Student: The target is a CYTH domain-containing protein: MREIEVKILEINRDDIEKKLVSFGAKKIFEGEMHALYYDSGDGSIRKNKDTLRIRKEGSRAVLAFKNHVENKEVKIREENEVEISDFNTMQKILGFMGFSVWLEMKKRRITYEYDGLHFEIDKYHGEYEYIPEFMEIEGMDIEKVYKYAEILGFIKEDCLPWDATQLAEYYKNPGFMIKPDIKS

The starting minibinder is: MRVRLDLDITPSMSDDEMVRTAFAAHRDAGIELDEEAVARGDEDYLRRLLEFPGSSPILRRRARRLLAAQ

A model of the two together, with the target as the first chain:
């Protein structure tokens, strides 16, 4: 299953939620998420821009492997997910298989659904708390993703094809240039 | 040793509060932006702000809105 995902940063939650509700989007989830990202010793999963992750999502837990699909404009992933009955046991299994955690992220998520799209409002806790609240729009149709971004008051340039590490890096190192206008 | 770009955005902030927060975050991160030029709608500066990779999304959106109104 191929999924297109864009990130829109530094959103105003109350404004976004009002707009979502006004066009008929329904809240389908609100809760805490705890994600552990895994890789092999040689880093081959990250090298291929893939994702191996387990995540608690409220009372359920999910194992995911997401394959990168090359695209110049947007992040496209082939999604493979399965619900798991025990988060801690899966950690042990992955460890015995030779994988180890390289990234741990905790966040609160609010998810809205409309017209086959998910609109996710995310705020990280703990180590990544410095990242301001942002939205993700996920779906299978890039034109529909951009359409609803526009309805929410954004343009294509606001829609970033970033993963979580690129997002964290942007805020951790916003620029190394001392003269912001010298790149002209 | 860079200071993070730390925007403390709350759900009920007005657009103007968000813009002030973005300028403060850039200043704290050592990125000098011309807040007065944005406030007066200086078209040349607003275009430069959009070209600067370090401009936060809030400032980019404000700049686009101001340019569209001119």
């Amino acid at each position: 299953m191929r999924e297109i995902e864009v990130k829109i940063l530094e959103i105003n939650r109350d404004d976004i939620e009002k707009k979502l509700v006004s066009f008929g989007a329904k809240k389908i989830f609100e809760g805490e998420m705890h994600a552990l990202y895994y890789d092999s010793g040689d880093g081959s999963i990250r090298k291929n821009k893939d994702t191996l992750r387990i995540r608690k999502e409220g009372s359920r837990a999910v194992l995911a492997f997401k394959n990168h699909v090359e695209n110049k404009e947007v992040k496209i992933r082939e999604e493979n997910e399965v619900e798991i009955s025990d988060f801690n046991t899966m950690q042990k299994i992955l460890g015995f298989m030779g994988f180890s955690v390289w990234l741990e992220m905790k966040k609160r998520r609010i998810t809205y659904e409309y017209d086959g799209l998910h609109f996710e409002i995310d705020k990280y806790h703990g180590e990544y708390e410095y990242i301001p609240e942002f939205m993700e729009i996920e779906g299978m149709d890039i034109e529909k993703v951009y359409k609803y971004a526009e309805i929410l008051g954004f343009i294509k340039e606001d829609c970033l094809p970033w993963d979580a590490t690129q997002l964290a890096e942007y805020y951790k190192n916003p620029g190394f240039m001392i003269k912001p206008d010298i790149k002209s | 040793m860079r200071v993070r770009l730390d925007l403390d955005i709350t759900p009920s902030m007005s657009d103007d509060e968000m813009v002030r927060t973005a300028f403060a975050a850039h200043r704290d991160a050592g990125i000098e932006l011309d807040e007065e030029a944005v406030a007066r709608g200086d078209e040349d500066y607003l275009r430069r702000l959009l070209e600067f990779p370090g401009s936060s999304p809030i400032l980019r959106r404000r700049a686009r809105r101001l340019l569209a109104a001119q």

Every structure and binding effect we discuss is computed, with nothing measured.

Would you expect the binder swaps R2I and P57M to help it engage the target?

Tutor: No, predicted engagement seems unaffected, so the start remains our reference. M57 keeps proline's contacts with target L9 and E10 and reaches Y170, but I2 loses arginine's hydrogen bond to target G175. Gains and losses may cancel.

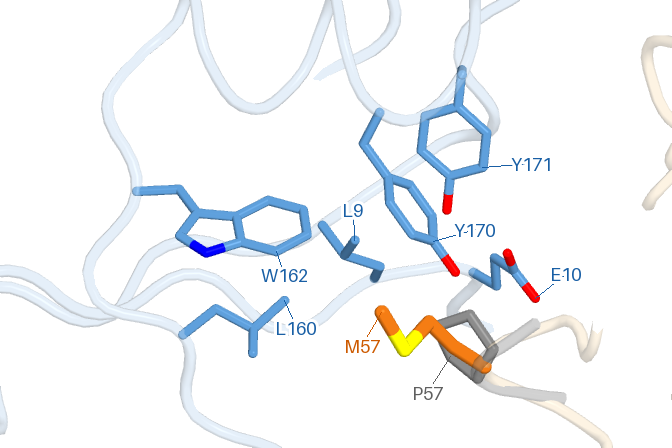
P57M near target L9, E10 and Y170, with the old side chain gray, the new orange and target residues blue. The close-ups each come from a single predicted structure, whose polar contacts are dashed; some don't hold up in repeat predictions, and the text doesn't count them.

Student: L5M with P11W: good idea or bad idea?

Tutor: Bad idea; predicted binding drops. Binder loop residue L5 rests against target Y170, Y171 and P174, whereas methionine only grazes Y171. W11 keeps proline's contacts, making L5M the likelier cause.

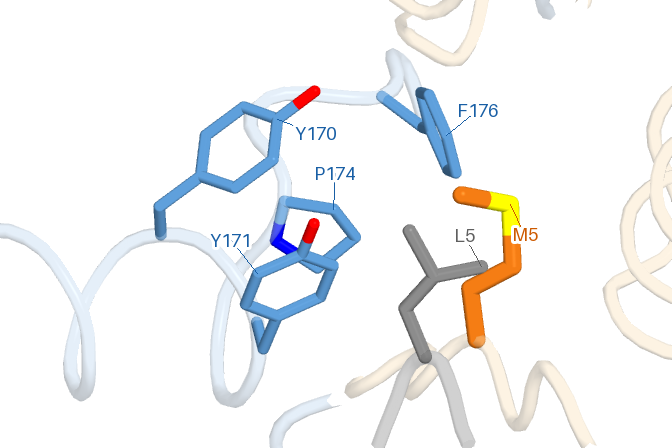
L5M beside target Y170, Y171 and P174.

Student: Would R48N with I58R be a gain or a loss?

Tutor: A large predicted loss, with no reliable bound arrangement. Binder R48 only brushes target D181, but I58 lies against target E10 and bonds to it through the backbone. Arginine may fit poorly there despite its complementary charge, though neither swap is isolated.

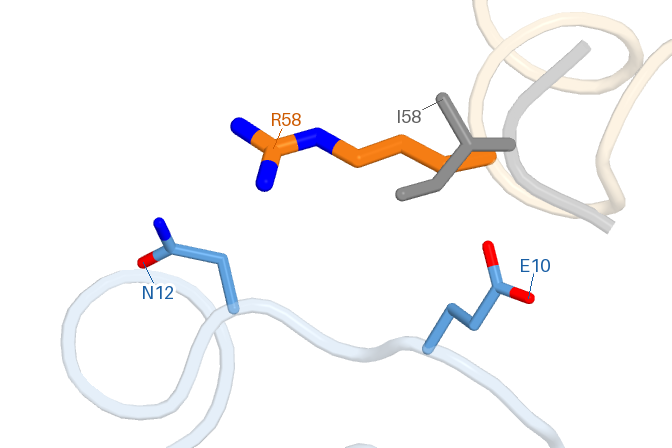
I58R beside target E10 and N12.

Student: Is the R61M, R64W variant predicted to strengthen or weaken binding?

Tutor: To weaken it greatly, leaving no convincing complex. In the reference's fourth helix, R61 hydrogen-bonds to the target backbone at L9 and E10, and R64 forms a salt bridge with target D158. The hydrophobic replacements probably cannot reproduce these polar links.

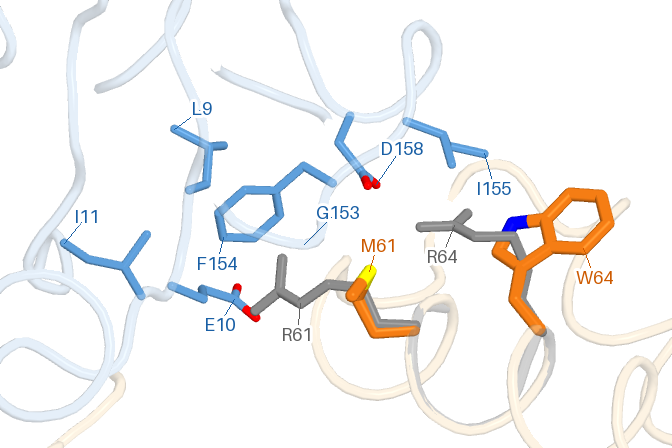
R61M and R64W overlaid on the earlier pose, near target L9, E10 and D158.

Student: Would you expect R61W alone to help?

Tutor: No, it should severely hinder engagement. Even with R64 intact, the binder finds no dependable placement. Tryptophan presumably lacks the reach and multiple hydrogen-bond donors that let arginine hold the target backbone.

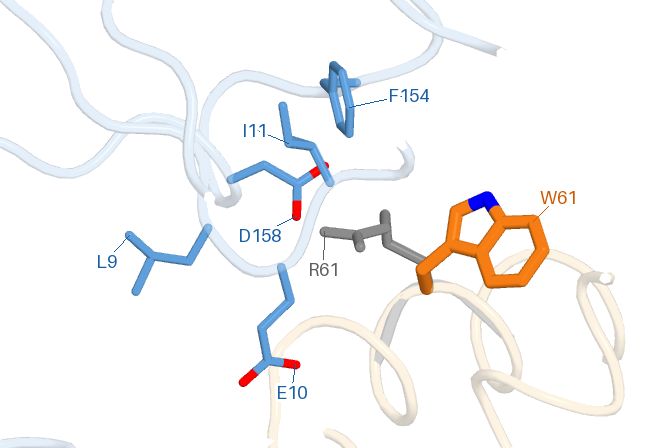
R61W overlaid on the earlier pose, near target L9, E10 and F154.

Student: V3S plus M18Q: good idea or bad?

Tutor: Neither, really. Predicted binding holds steady. Binder position 3 skims target K172 and P174 either way, and Q18 loosens methionine's contact with target N12, apparently at little cost.

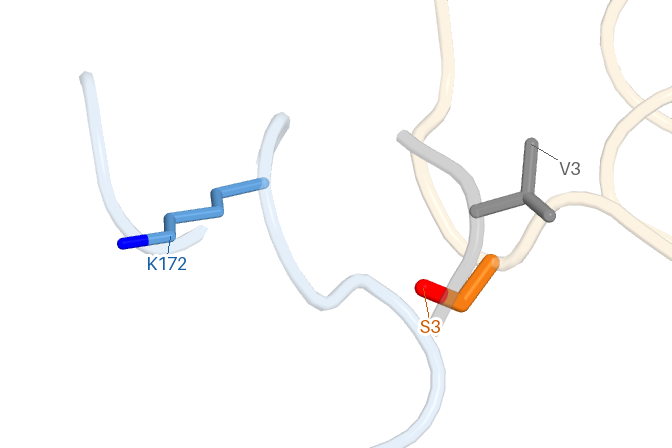
V3S beside target K172.

Student: Would L7Y, E32N, G54E and P57H together be a gain or a loss?

Tutor: A large predicted loss, with no trustworthy pose. In the reference, L7 and P57 both press against target E10, while E32 and G54 hardly meet the target. Crowding around E10 is plausible, but no single swap can be blamed.

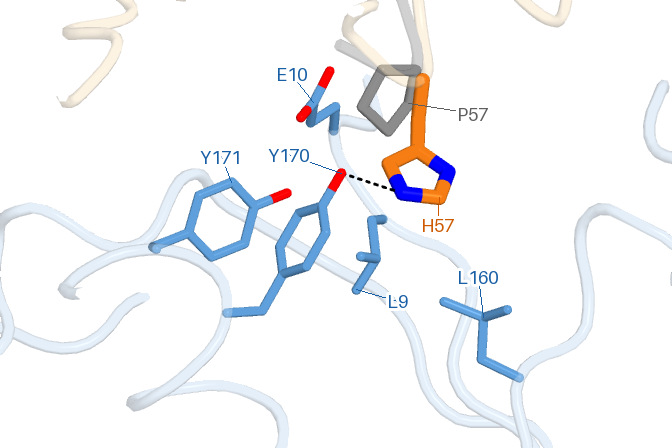
P57H near target L9, E10 and Y170.

Student: Is S56P with R64K predicted to strengthen or weaken binding?

Tutor: To weaken it sharply; no credible complex emerges. Proline lacks the hydroxyl and backbone NH that serine can offer in bonding to target E10. Lysine stays positive but may reach target D158 less well. Either could matter.

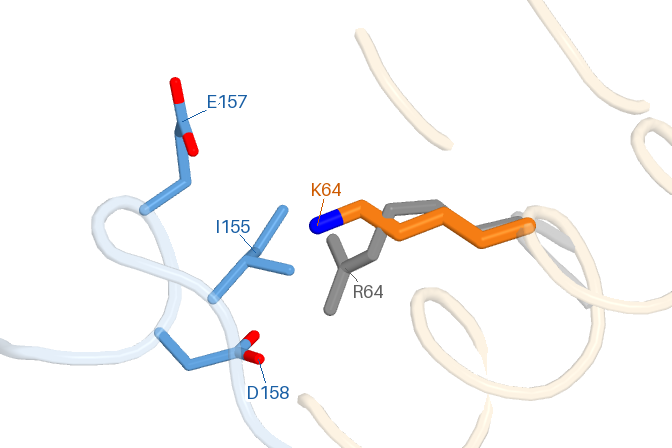
R64K overlaid on the earlier pose, near target I155, E157 and D158.

Student: Would you expect R2T, L5D, F52L and S56Q to help?

Tutor: No, they should badly hinder engagement, and placement becomes uncertain. Binder F52 has no steady partner, but R2 bonds to target G175, L5 to Y171 and S56 to E10. Putting a charge in leucine's hydrophobic spot could be part of the trouble.

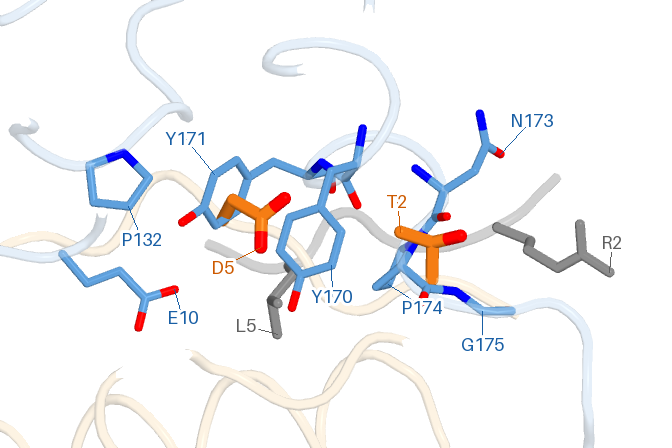
L5D and R2T overlaid on the earlier pose, near target Y170, Y171, P174 and G175.

Student: R4S: good idea or bad idea?

Tutor: Bad idea; modelled binding drops. Binder R4 lies along target Y130 and K172, while the shorter serine keeps only K172. This reference may depend on that reach to Y130.

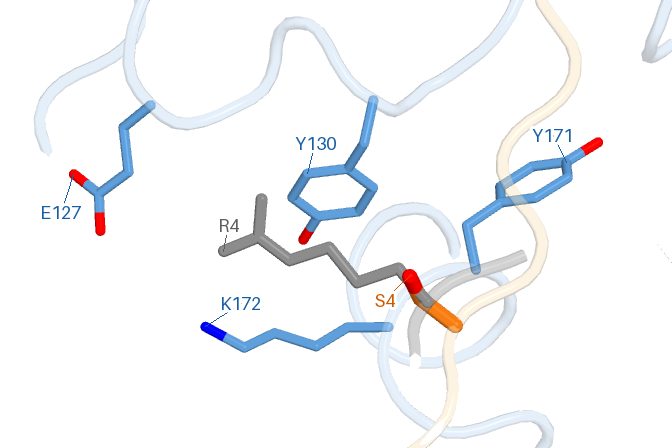
R4S near target Y130 and K172.

Student: Would F52W be a gain or a loss?

Tutor: A predicted gain, and it becomes the reference. Where phenylalanine has no lasting contact, the larger tryptophan reaches target P180, and binder L49 meets target I182. This added hydrophobic contact seems to outweigh binder L5 letting go of target Y171 and P174.

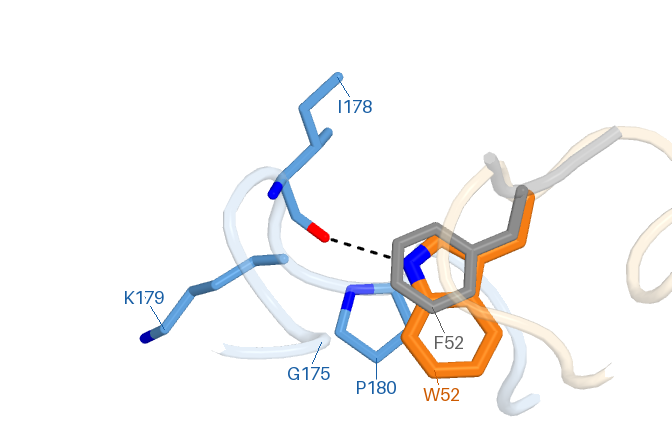
F52W near target I178, K179 and P180.

Student: Is adding R4T, E32D, W52S and I58Y predicted to strengthen or weaken binding?

Tutor: To weaken it greatly. S52 trades target P180 for I182. R4, which in this reference contacts target Y171, N173 and P174, gives way to a threonine touching only Y130. Y58 preserves the contacts with target E10, and binder position 32 is peripheral, so suspicion falls on R4T and W52S.

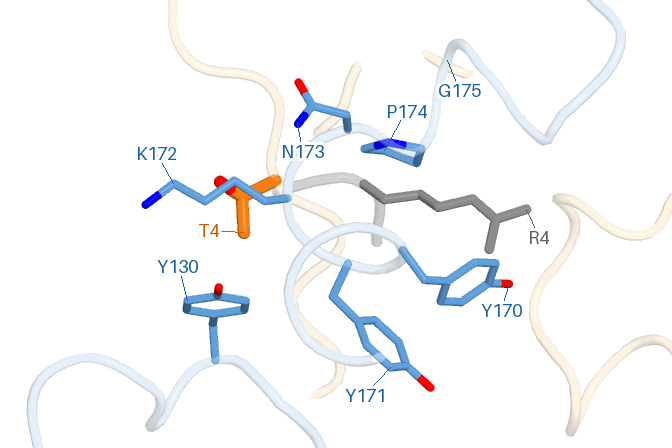
R4T near target Y130, Y171, N173 and P174.

Student: Would you expect R4Q with M18W to help?

Tutor: No, it should strongly hinder engagement. Q4 also exchanges arginine's contacts for target Y130. W18 adds target E10, but binder I9 loses E10 and binder P11 leaves target R13 and D14. The bulky ring may displace its neighbours.

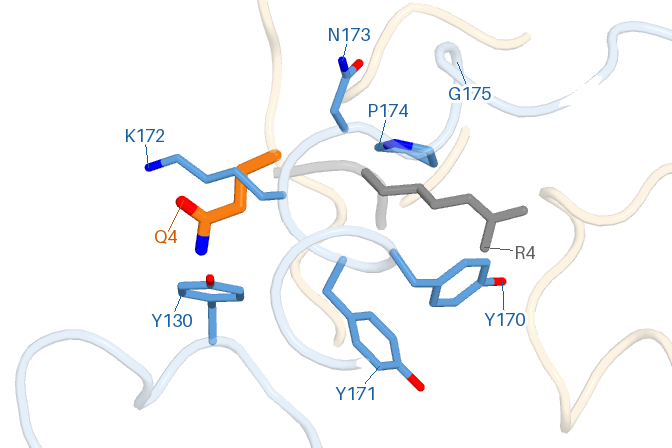
R4Q near target Y130, Y171 and P174.

Student: R2N and S12I: good idea or bad?

Tutor: Bad idea; predicted binding falls steeply. N2 loses target P174, while I12 settles against target R13 and D14, making more contact than serine. The binder shifts, and its L7 and I9 leave target E10, which probably costs more than I12 adds.

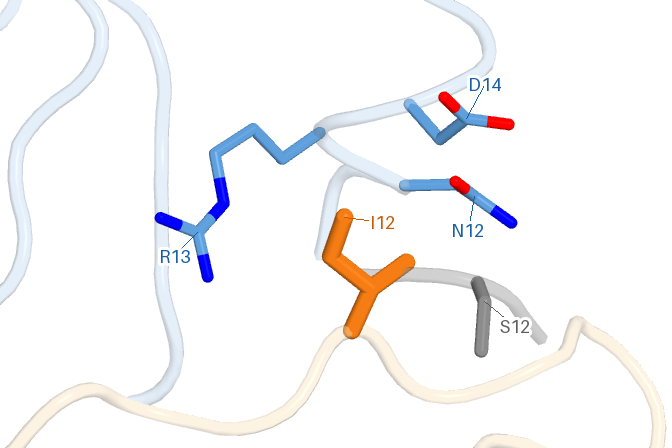
S12I beside target N12, R13 and D14.

Student: Would D6R, L7I, D34N and P57F be a gain or a loss?

Tutor: A predicted gain, and all four join the reference. R6 replaces an unengaged aspartate, forming a salt bridge with target E129 and leaning on Y130. F57 keeps target L9 and E10 and extends to the hydrophobic L160, W162 and Y170. I7 retains target E10 but loses P132, and N34 only grazes target S184. R6 and F57 look most useful, though this round cannot separate them.

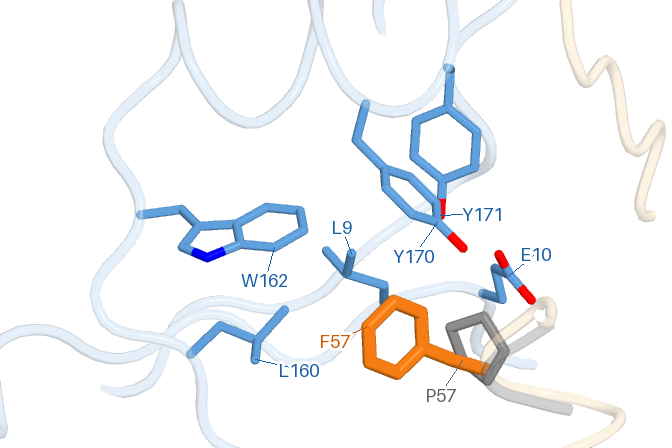
P57F among target L9, E10, L160, W162 and Y170.

Student: On this reference, is R4S predicted to strengthen or weaken binding?

Tutor: Neither; predicted binding stays about the same, and R4 is retained. Serine again gives up target Y130, but binder R6 now also covers that residue, which may explain why the earlier penalty disappears.

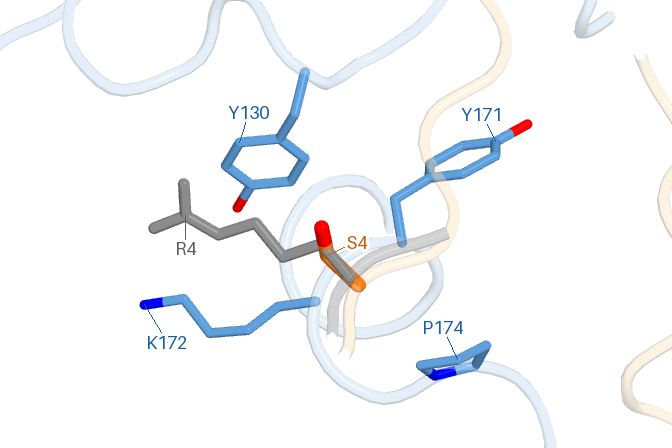
R4S near target Y130, Y171, K172 and P174.

Student: Would you expect D15E with S55L to help?

Tutor: Yes, it should help, and both carry forward. Binder position 15 has no steady contact either way, and L55 keeps serine's backbone hydrogen bond to target Y170. Binder R60 gains a bond to Y170, suggesting an indirect effect; the swapped residues' own contacts don't explain the gain.

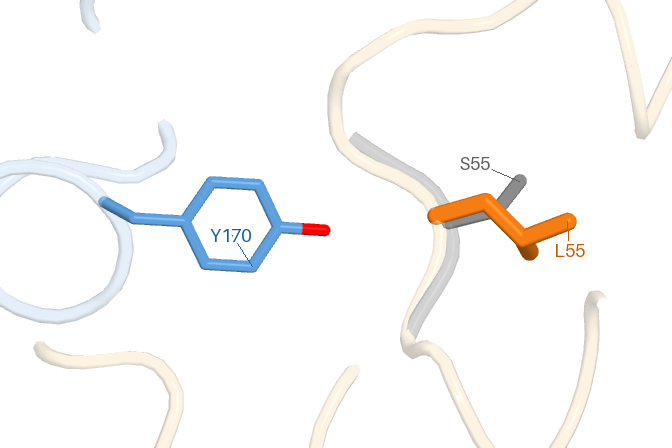
S55L beside target Y170.

Student: Which design is best overall?

Tutor: This latest reference, carrying D6R, L7I, D15E, D34N, F52W, S55L and P57F. It is predicted to bind far better than the start, with a confidently modelled interface. Its sequence is: MRVRLRIDITPSMSEDEMVRTAFAAHRDAGIELNEEAVARGDEDYLRRLLEWPGLSFILRRRARRLLAAQ

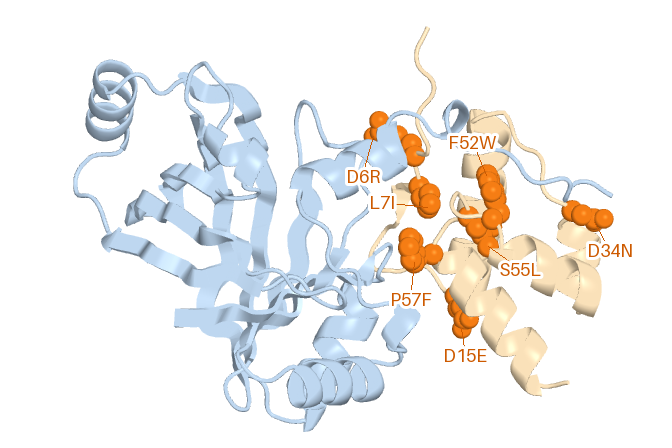
The final complex, with the target pale blue, the binder pale orange and side chains that differ from the start as orange spheres.

Student: So what does this target want from a binder?

Tutor: The predictions favor surrounding target E10, with packing from binder I7, I9, F57 and I58 and a hydrogen bond from S56. They favor arginine at binder position 61 to hold the target backbone, and probably at 64 to pair with target D158.

Around that core, they favor tryptophan at binder position 52 against target P180. With less certainty, since these positions change alongside others, they favor phenylalanine at 57 toward target L160 and Y170, a positive side chain at 6 facing target E129, and leucine at 5 beside target Y171.

They argue against replacing binder R61 with a hydrophobic residue, shortening R4 when nothing else covers target Y130, and adding bulk that pulls the binder's strand away from target E10.